Student: The target is a bacterial HPr domain-containing protein: MIEKTFTIKNRLGLHARPAALFVQTSVRHNCKIQVSKVQSGEEIVVNGKSVMGIMMLAAACGEQVKVVLEGADEAAAMKGFEALFQRNFDEE

The starting design is a 94-residue minibinder: EDVQDLIDRQFERILREIDRQPMSRRRRRLARRVFRRQQRRIRRAARENPDLDDLLLRELKEAERAGPRGEFWQLARRILAFLMTDEADRLLRQ

In silico complex, binder last:
């Protein structure tokens, strides 16, 4: 099991298109993928393979998300997410 | 049946549940506003991103079939529970 926290840097946050790209990355891997918005208090965790879940998270520019991966291909999946966040979901 | 109708049906179920639960009028208004905003965002996403159609259809049909015990409904319940906390009050006043 591995986890990493990412900062949302694209202006519009995890809206429809970034949510789609996130889930498309997720479904290429067999590991369990859990995503939450970093905040104080109770944590709402969504399925990283659910486009509805990612959009309901409503993570905005400047907020952080924690991605938790568990499975045989967790390392490969993390590299995919690192690349995706590094390029800001191909948005400004 | 199209993606927009399925989205609307799932969010109507959530709104109906909000109206059934005991809560102050202010909390109810807040909860309904949050979920209606999410509904509008998801409807727009579906219209603007045809690549999402297969993913959304699969998830929405599963939500319809699974009902209150399904993953989507359970997520909605967790969000509603969070909105009842004092922490949510502080965050949403901003």
């Amino acid at each position: 099991m591995i986890e990493k926290t990412f900062t949302i840097k694209n202006r519009l946050g995890l809206h429809a298109r970034p949510a789609a790209l996130f889930v498309q990355t997720s479904v290429r891997h067999n590991c369990k993928i859990q995503v939450s918005k970093v905040q104080s208090g109770e944590e709402i965790v969504v399925n990283g393979k659910s486009v509805m879940g990612i959009m309901m998270l409503a993570a905005a520019c400047g907020e952080q998300v924690k991605v938790v991966l568990e499975g045989a291909d967790e390392a490969a999946a993390m590299k995919g997410f690192e690349a995706l966040f590094q390029r800001n979901f191909d948005e400004e | 049946e199209d993606v927009q109708d399925l989205i609307d049906r799932q969010f109507e179920r959530i709104l109906r549940e909000i109206d059934r639960q005991p809560m102050s009028r202010r909390r109810r208004r807040l909860a309904r506003r949050v979920f209606r905003r999410q509904q509008r965002r998801i409807r727009r996403a579906a219209r603007e991103n045809p690549d999402l159609d297969d993913l959304l259809l699969r998830e929405l049909k599963e939500a319809e079939r699974a009902g209150p015990r399904g993953e989507f409904w359970q997520l909605a319940r967790r969000i509603l529970a969070f909105l009842m906390t004092d922490e949510a009050d502080r965050l949403l006043r901003q």

Where do they meet?

Tutor: The binder's helices cover a hydrophobic patch formed by target V51, M52, M55 and M56, flanked by target A16 and A20 and by the target loop from I44 to S50. All structures and binding verdicts here are computed, not measured.

Student: With the best design so far as our reference, does Q94N make a better binder?

Tutor: No, they're predicted to be on par. Neither side chain makes lasting contact from the binder's tail. Binder R41 gains a hydrogen bond to the backbone of target M55, without evident benefit. The start remains the reference.

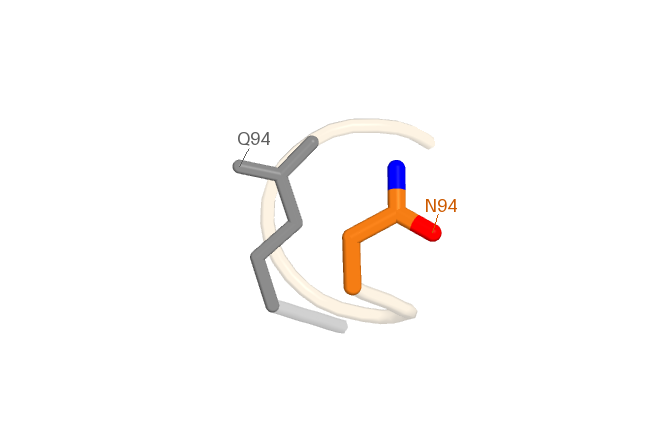
Q94N, with the old side chain gray and the new orange; target residues, otherwise blue, are too distant to appear. Only one of the repeated predictions is pictured each time, with dashes for its possible hydrogen bonds; only those that persist from model to model count as bonds in the text.

Student: Is E59W a help, a hindrance, or neither?

Tutor: A large predicted hindrance. Binder E59 hydrogen-bonds to target S50 and the backbone of V51 and M52. Tryptophan is bulky and cannot accept those bonds, which may be why the variant has no reliable placement on the target.

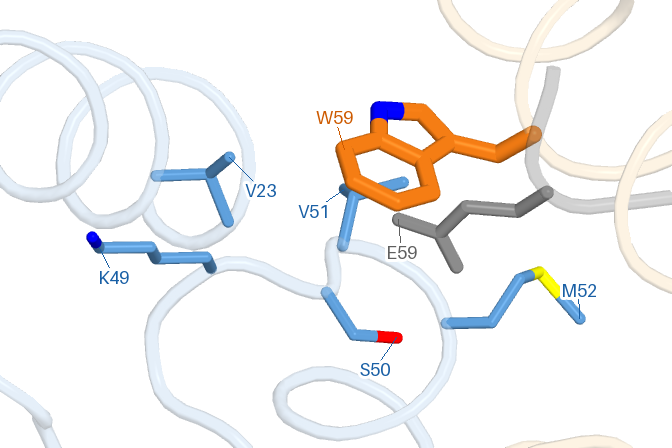
E59W beside target S50, V51 and M52.

Student: Should I expect F82Y to leave binding intact, or change it?

Tutor: Expect it intact. Binder F82 only grazes target I44, and tyrosine merely adds a brush with target E42.

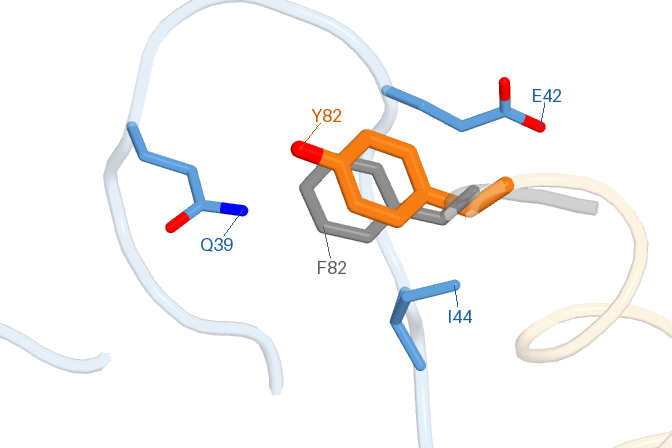
F82Y beside target Q39, E42 and I44.

Student: Does R41F/I42V/L56N bind better than the reference?

Tutor: No, it's predicted to be far poorer. Binder I42 and L56 both rest against target M52, while binder R41 skims target M55 and A58. The variant cannot be placed with confidence. Shrinking one hydrophobic side chain and making another polar plausibly undermines the patch, but no single mutation can be blamed.

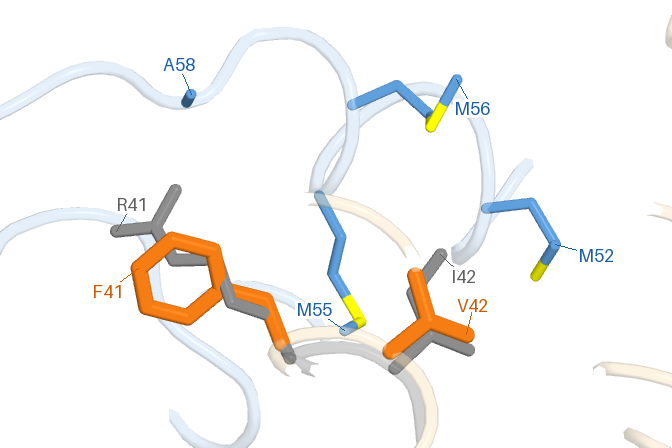
I42V and R41F, overlaid on the earlier pose, with target M52, M55, M56 and A58.

Student: What's your verdict on I42F?

Tutor: A help, by prediction. Binder I42 contacts target M52 and M55; phenylalanine keeps both and reaches M56 too. Flexible, sulfur-containing methionines fit well against aromatic rings, a likely reason for the gain. Binder R41 also bonds to the backbone of target M55. This becomes the reference.

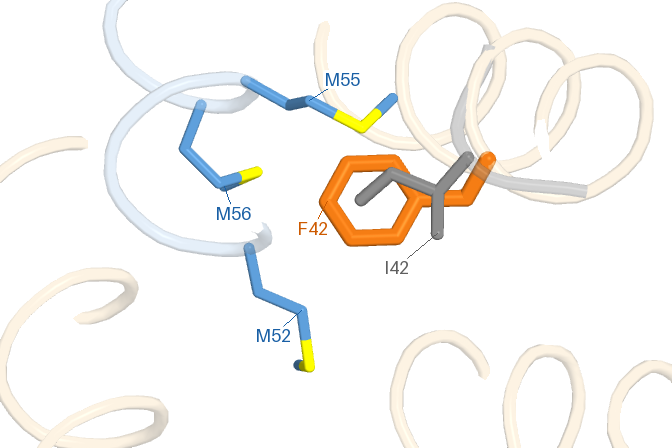
I42F beside target M52, M55 and M56.

Student: Would Q94N change binding on this new reference?

Tutor: It should leave predicted binding intact. The binder's tail again has no stable partner with either residue.

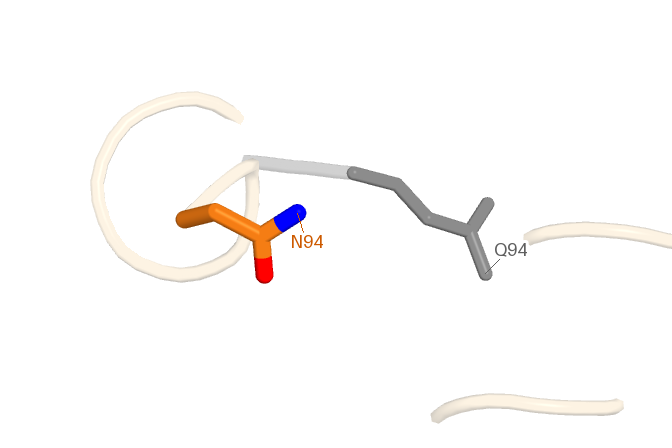
Q94N, with the old binder overlaid on the new pose and no target residue near enough to draw.

Student: Is the L52M/E59M/E87K version a better binder?

Tutor: No, it's modelled as poorer. Binder position 52 still touches target A16 and A20, and binder K87 gains a salt bridge with target E43. Binder M59 stays against target V51 and M52 but loses glutamate's hydrogen bonds. That loss probably outweighs the added contacts, though this round doesn't isolate it.

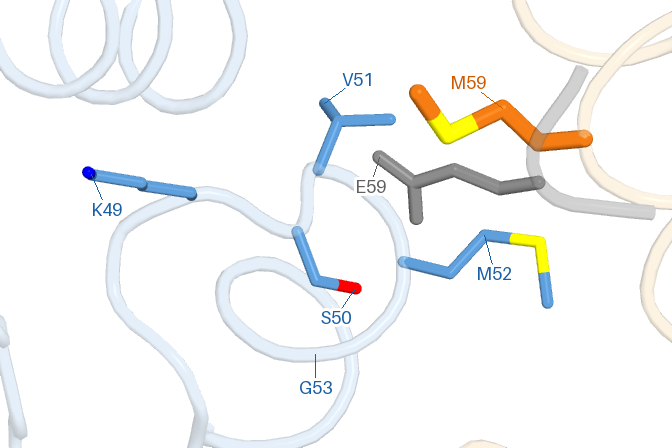
E59M beside target S50, V51 and M52.

Student: Does L52A help, hinder, or neither?

Tutor: It's predicted to help. Alanine largely gives up leucine's contact with target A16 and A20, but binder L55 now meets target A20, and binder D51 hydrogen-bonds to target Q24. The smaller side chain may let its neighbors settle closer. L52A joins I42F in the reference.

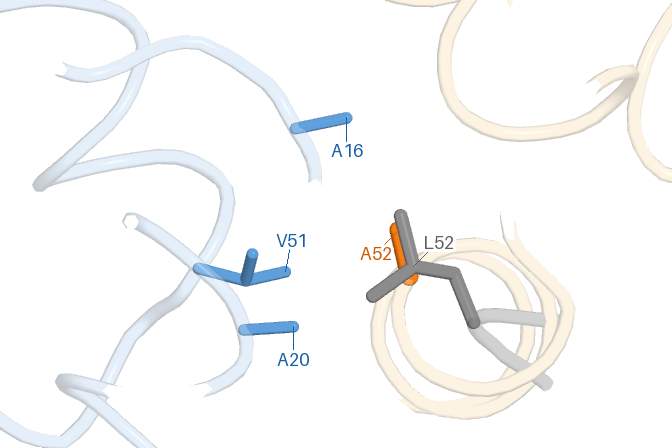
L52A beside target A16, A20 and V51.

Student: Should I expect E71T/R78F/I79Y to change binding?

Tutor: Expect a large change for the worse. Binder E71 hydrogen-bonds to target N47, and binder R78 to the backbone of target V45; neither replacement holds any contact. Binder Y79 still lies against target I44 and M56. The lost polar links are plausible culprits, but the effects aren't separated.

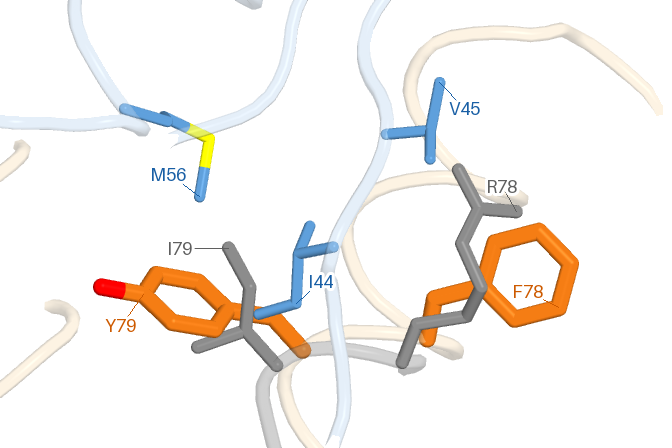
I79Y and R78F beside target I44, V45 and M56.

Student: Does A52V bind better than the reference?

Tutor: No, they're computed to be level. Valine sits more fully against target A16, but other contacts go, including binder R41's hydrogen bond to the backbone of target L14. These may cancel out. Alanine stays.

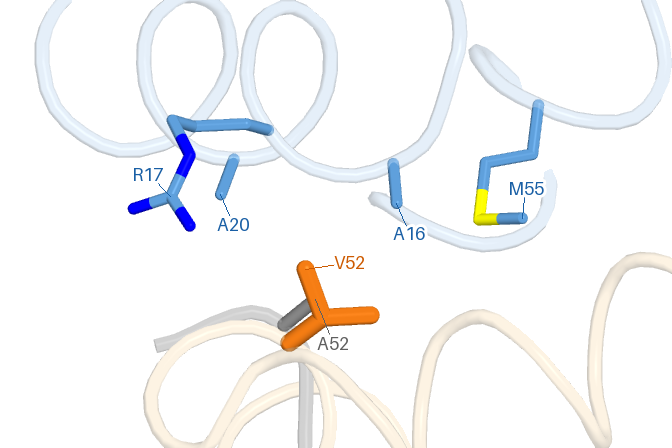
A52V beside target A16, R17 and A20.

Student: How would you judge L55I/E71T/R78A?

Tutor: A major hindrance in the prediction. Binder L55 spans target A20, V23 and V51, whereas isoleucine keeps only V51. The bonds to target N47 and V45 disappear again, as does the one to Q24. Both rounds that lose those loop bonds fare badly, suggesting they matter, though each includes another mutation.

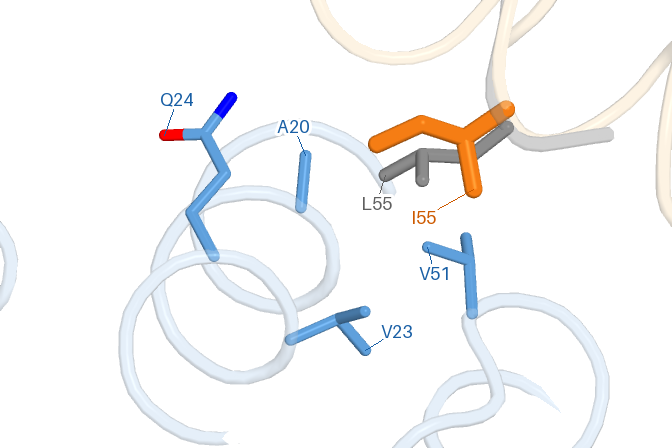
L55I beside target A20, V23, Q24 and V51.

Student: Would F35L leave binding intact?

Tutor: No, predicted binding worsens. Binder F35 presses against target M56, which the smaller leucine hardly reaches, and binder F72 loses its contact there too. That methionine seems to need fuller cover.

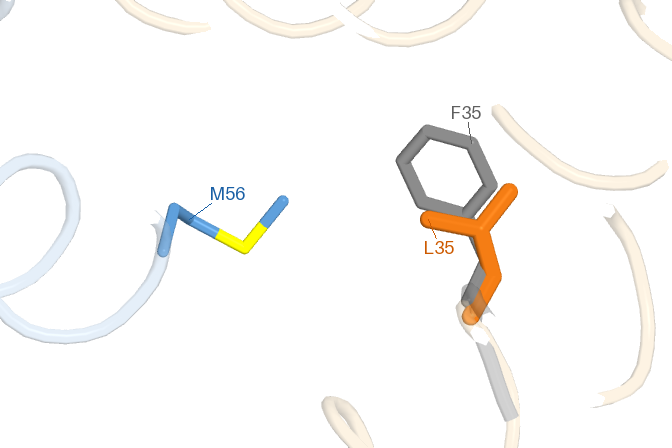
F35L beside target M56.

Student: Is N49D/D54R/Q94N a better binder than the reference?

Tutor: Yes, it's predicted to be better. Binder N49 only brushes target R17, whereas aspartate lies against it and forms a salt bridge. Binder R54 gains a faint touch on target Q24, binder A52 settles against target A16, and the tail stays free. The charge pair is the likeliest cause, since Q94N alone is neutral, but D54R may contribute. All three carry forward.

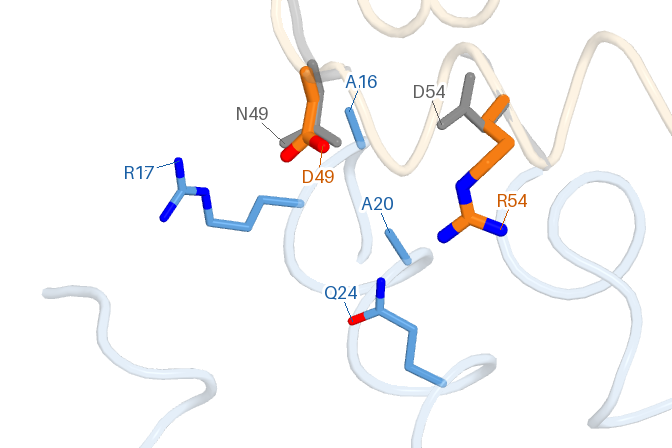
N49D and D54R beside target A16, R17, A20 and Q24.

Student: Is E59V a help, a hindrance, or neither?

Tutor: A severe predicted hindrance. Valine retains contact with target M52 but none of glutamate's hydrogen bonds, and the binder shifts on the target. This suggests that those bonds help set its position.

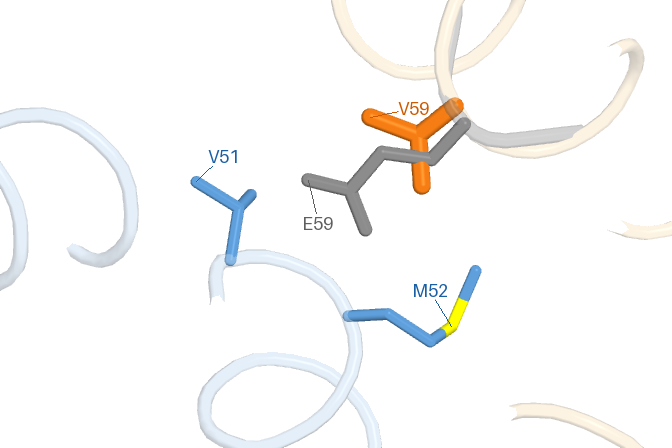
E59V with target V51 and M52, the old binder overlaid on the new pose.

Student: Should I expect L91F to alter binding?

Tutor: No, expect about the same. Binder L91 has no persistent contact, and the larger ring only just reaches target Q39.

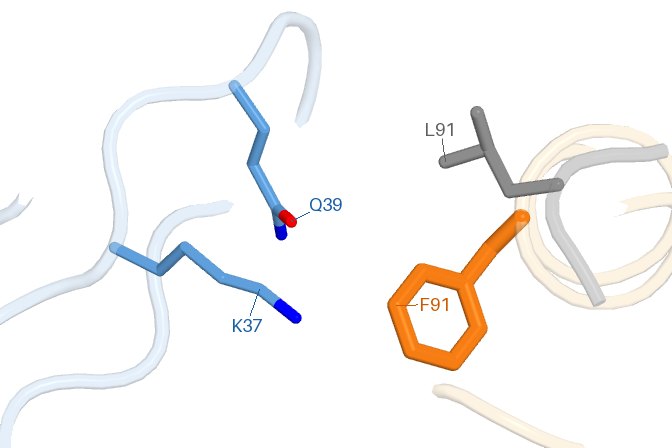
L91F beside target K37 and Q39.

Student: Does L75F make a better binder?

Tutor: No, a poorer one, as modelled. Binder L75 contacts target V46 and M56. Phenylalanine keeps both and adds target I44, while binder A52 loses its packing against target A16. The ring may be too bulky, but the contacts don't clearly explain the decline.

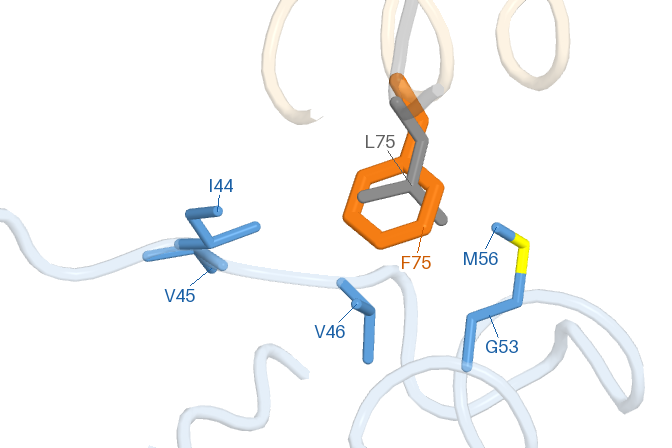
L75F beside target I44, V46 and M56.

Student: And your verdict on A52L?

Tutor: A predicted hindrance. Restoring leucine adds contact with target A20, but binder A45 loosens from target A16, binder D49 packs less against target R17, and binder D51 loses its bond to target Q24. Again, bulk here appears to hold the neighbors away.

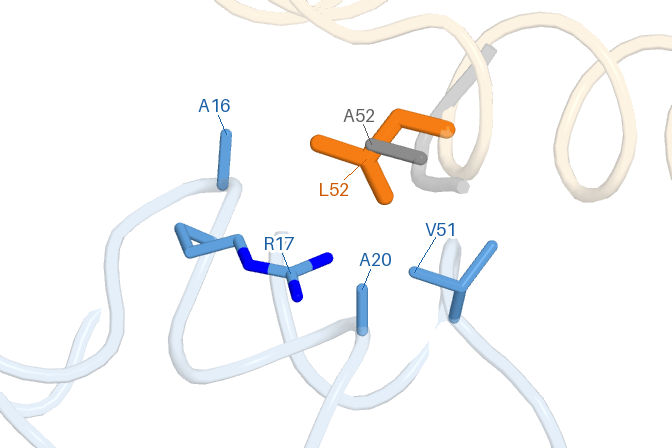
A52L beside target A16, R17, A20 and V51.

Student: Which design is best overall?

Tutor: The one carrying I42F/N49D/L52A/D54R/Q94N. It is predicted to bind far better than the start, with a confidently modelled interface. Its sequence is: EDVQDLIDRQFERILREIDRQPMSRRRRRLARRVFRRQQRRFRRAAREDPDADRLLLRELKEAERAGPRGEFWQLARRILAFLMTDEADRLLRN

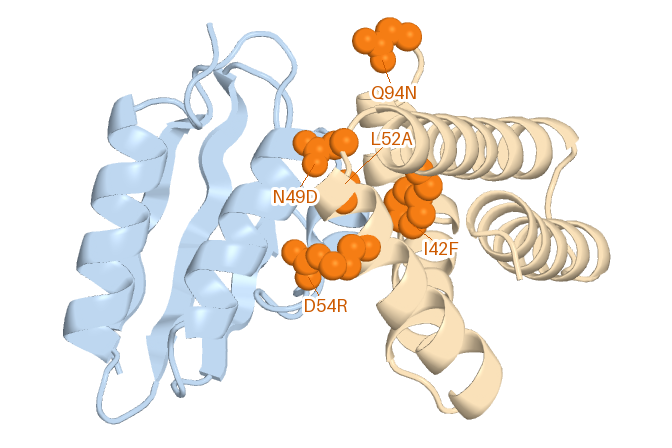
The final complex, with the target pale blue, the binder pale orange and side chains that differ from the start as orange spheres.

Student: So what does this target want from a binder?

Tutor: The predictions favor well-fitted hydrophobic cover over target M52, M55 and M56. On the binder, that means phenylalanine at 35 and 42 and leucine at 75, supported by L56, L60, F72 and I79. They also favor a small residue at binder 52, which appears to let binder L55 and D51 reach the target's helix.

Around that patch, they favor matched polar groups. The clearest is binder E59, bonding to target S50 and the adjoining backbone. Binder D49 facing target R17, and binder E71 and R78 holding the target loop, also look useful, though that evidence comes from combined mutations.

They argue against replacing binder E59 with a hydrophobic residue, stripping away the loop bonds, shrinking binder F35, or placing leucine at 52 or phenylalanine at 75. The mutations tried at peripheral binder positions 82, 91 and 94 make little predicted difference.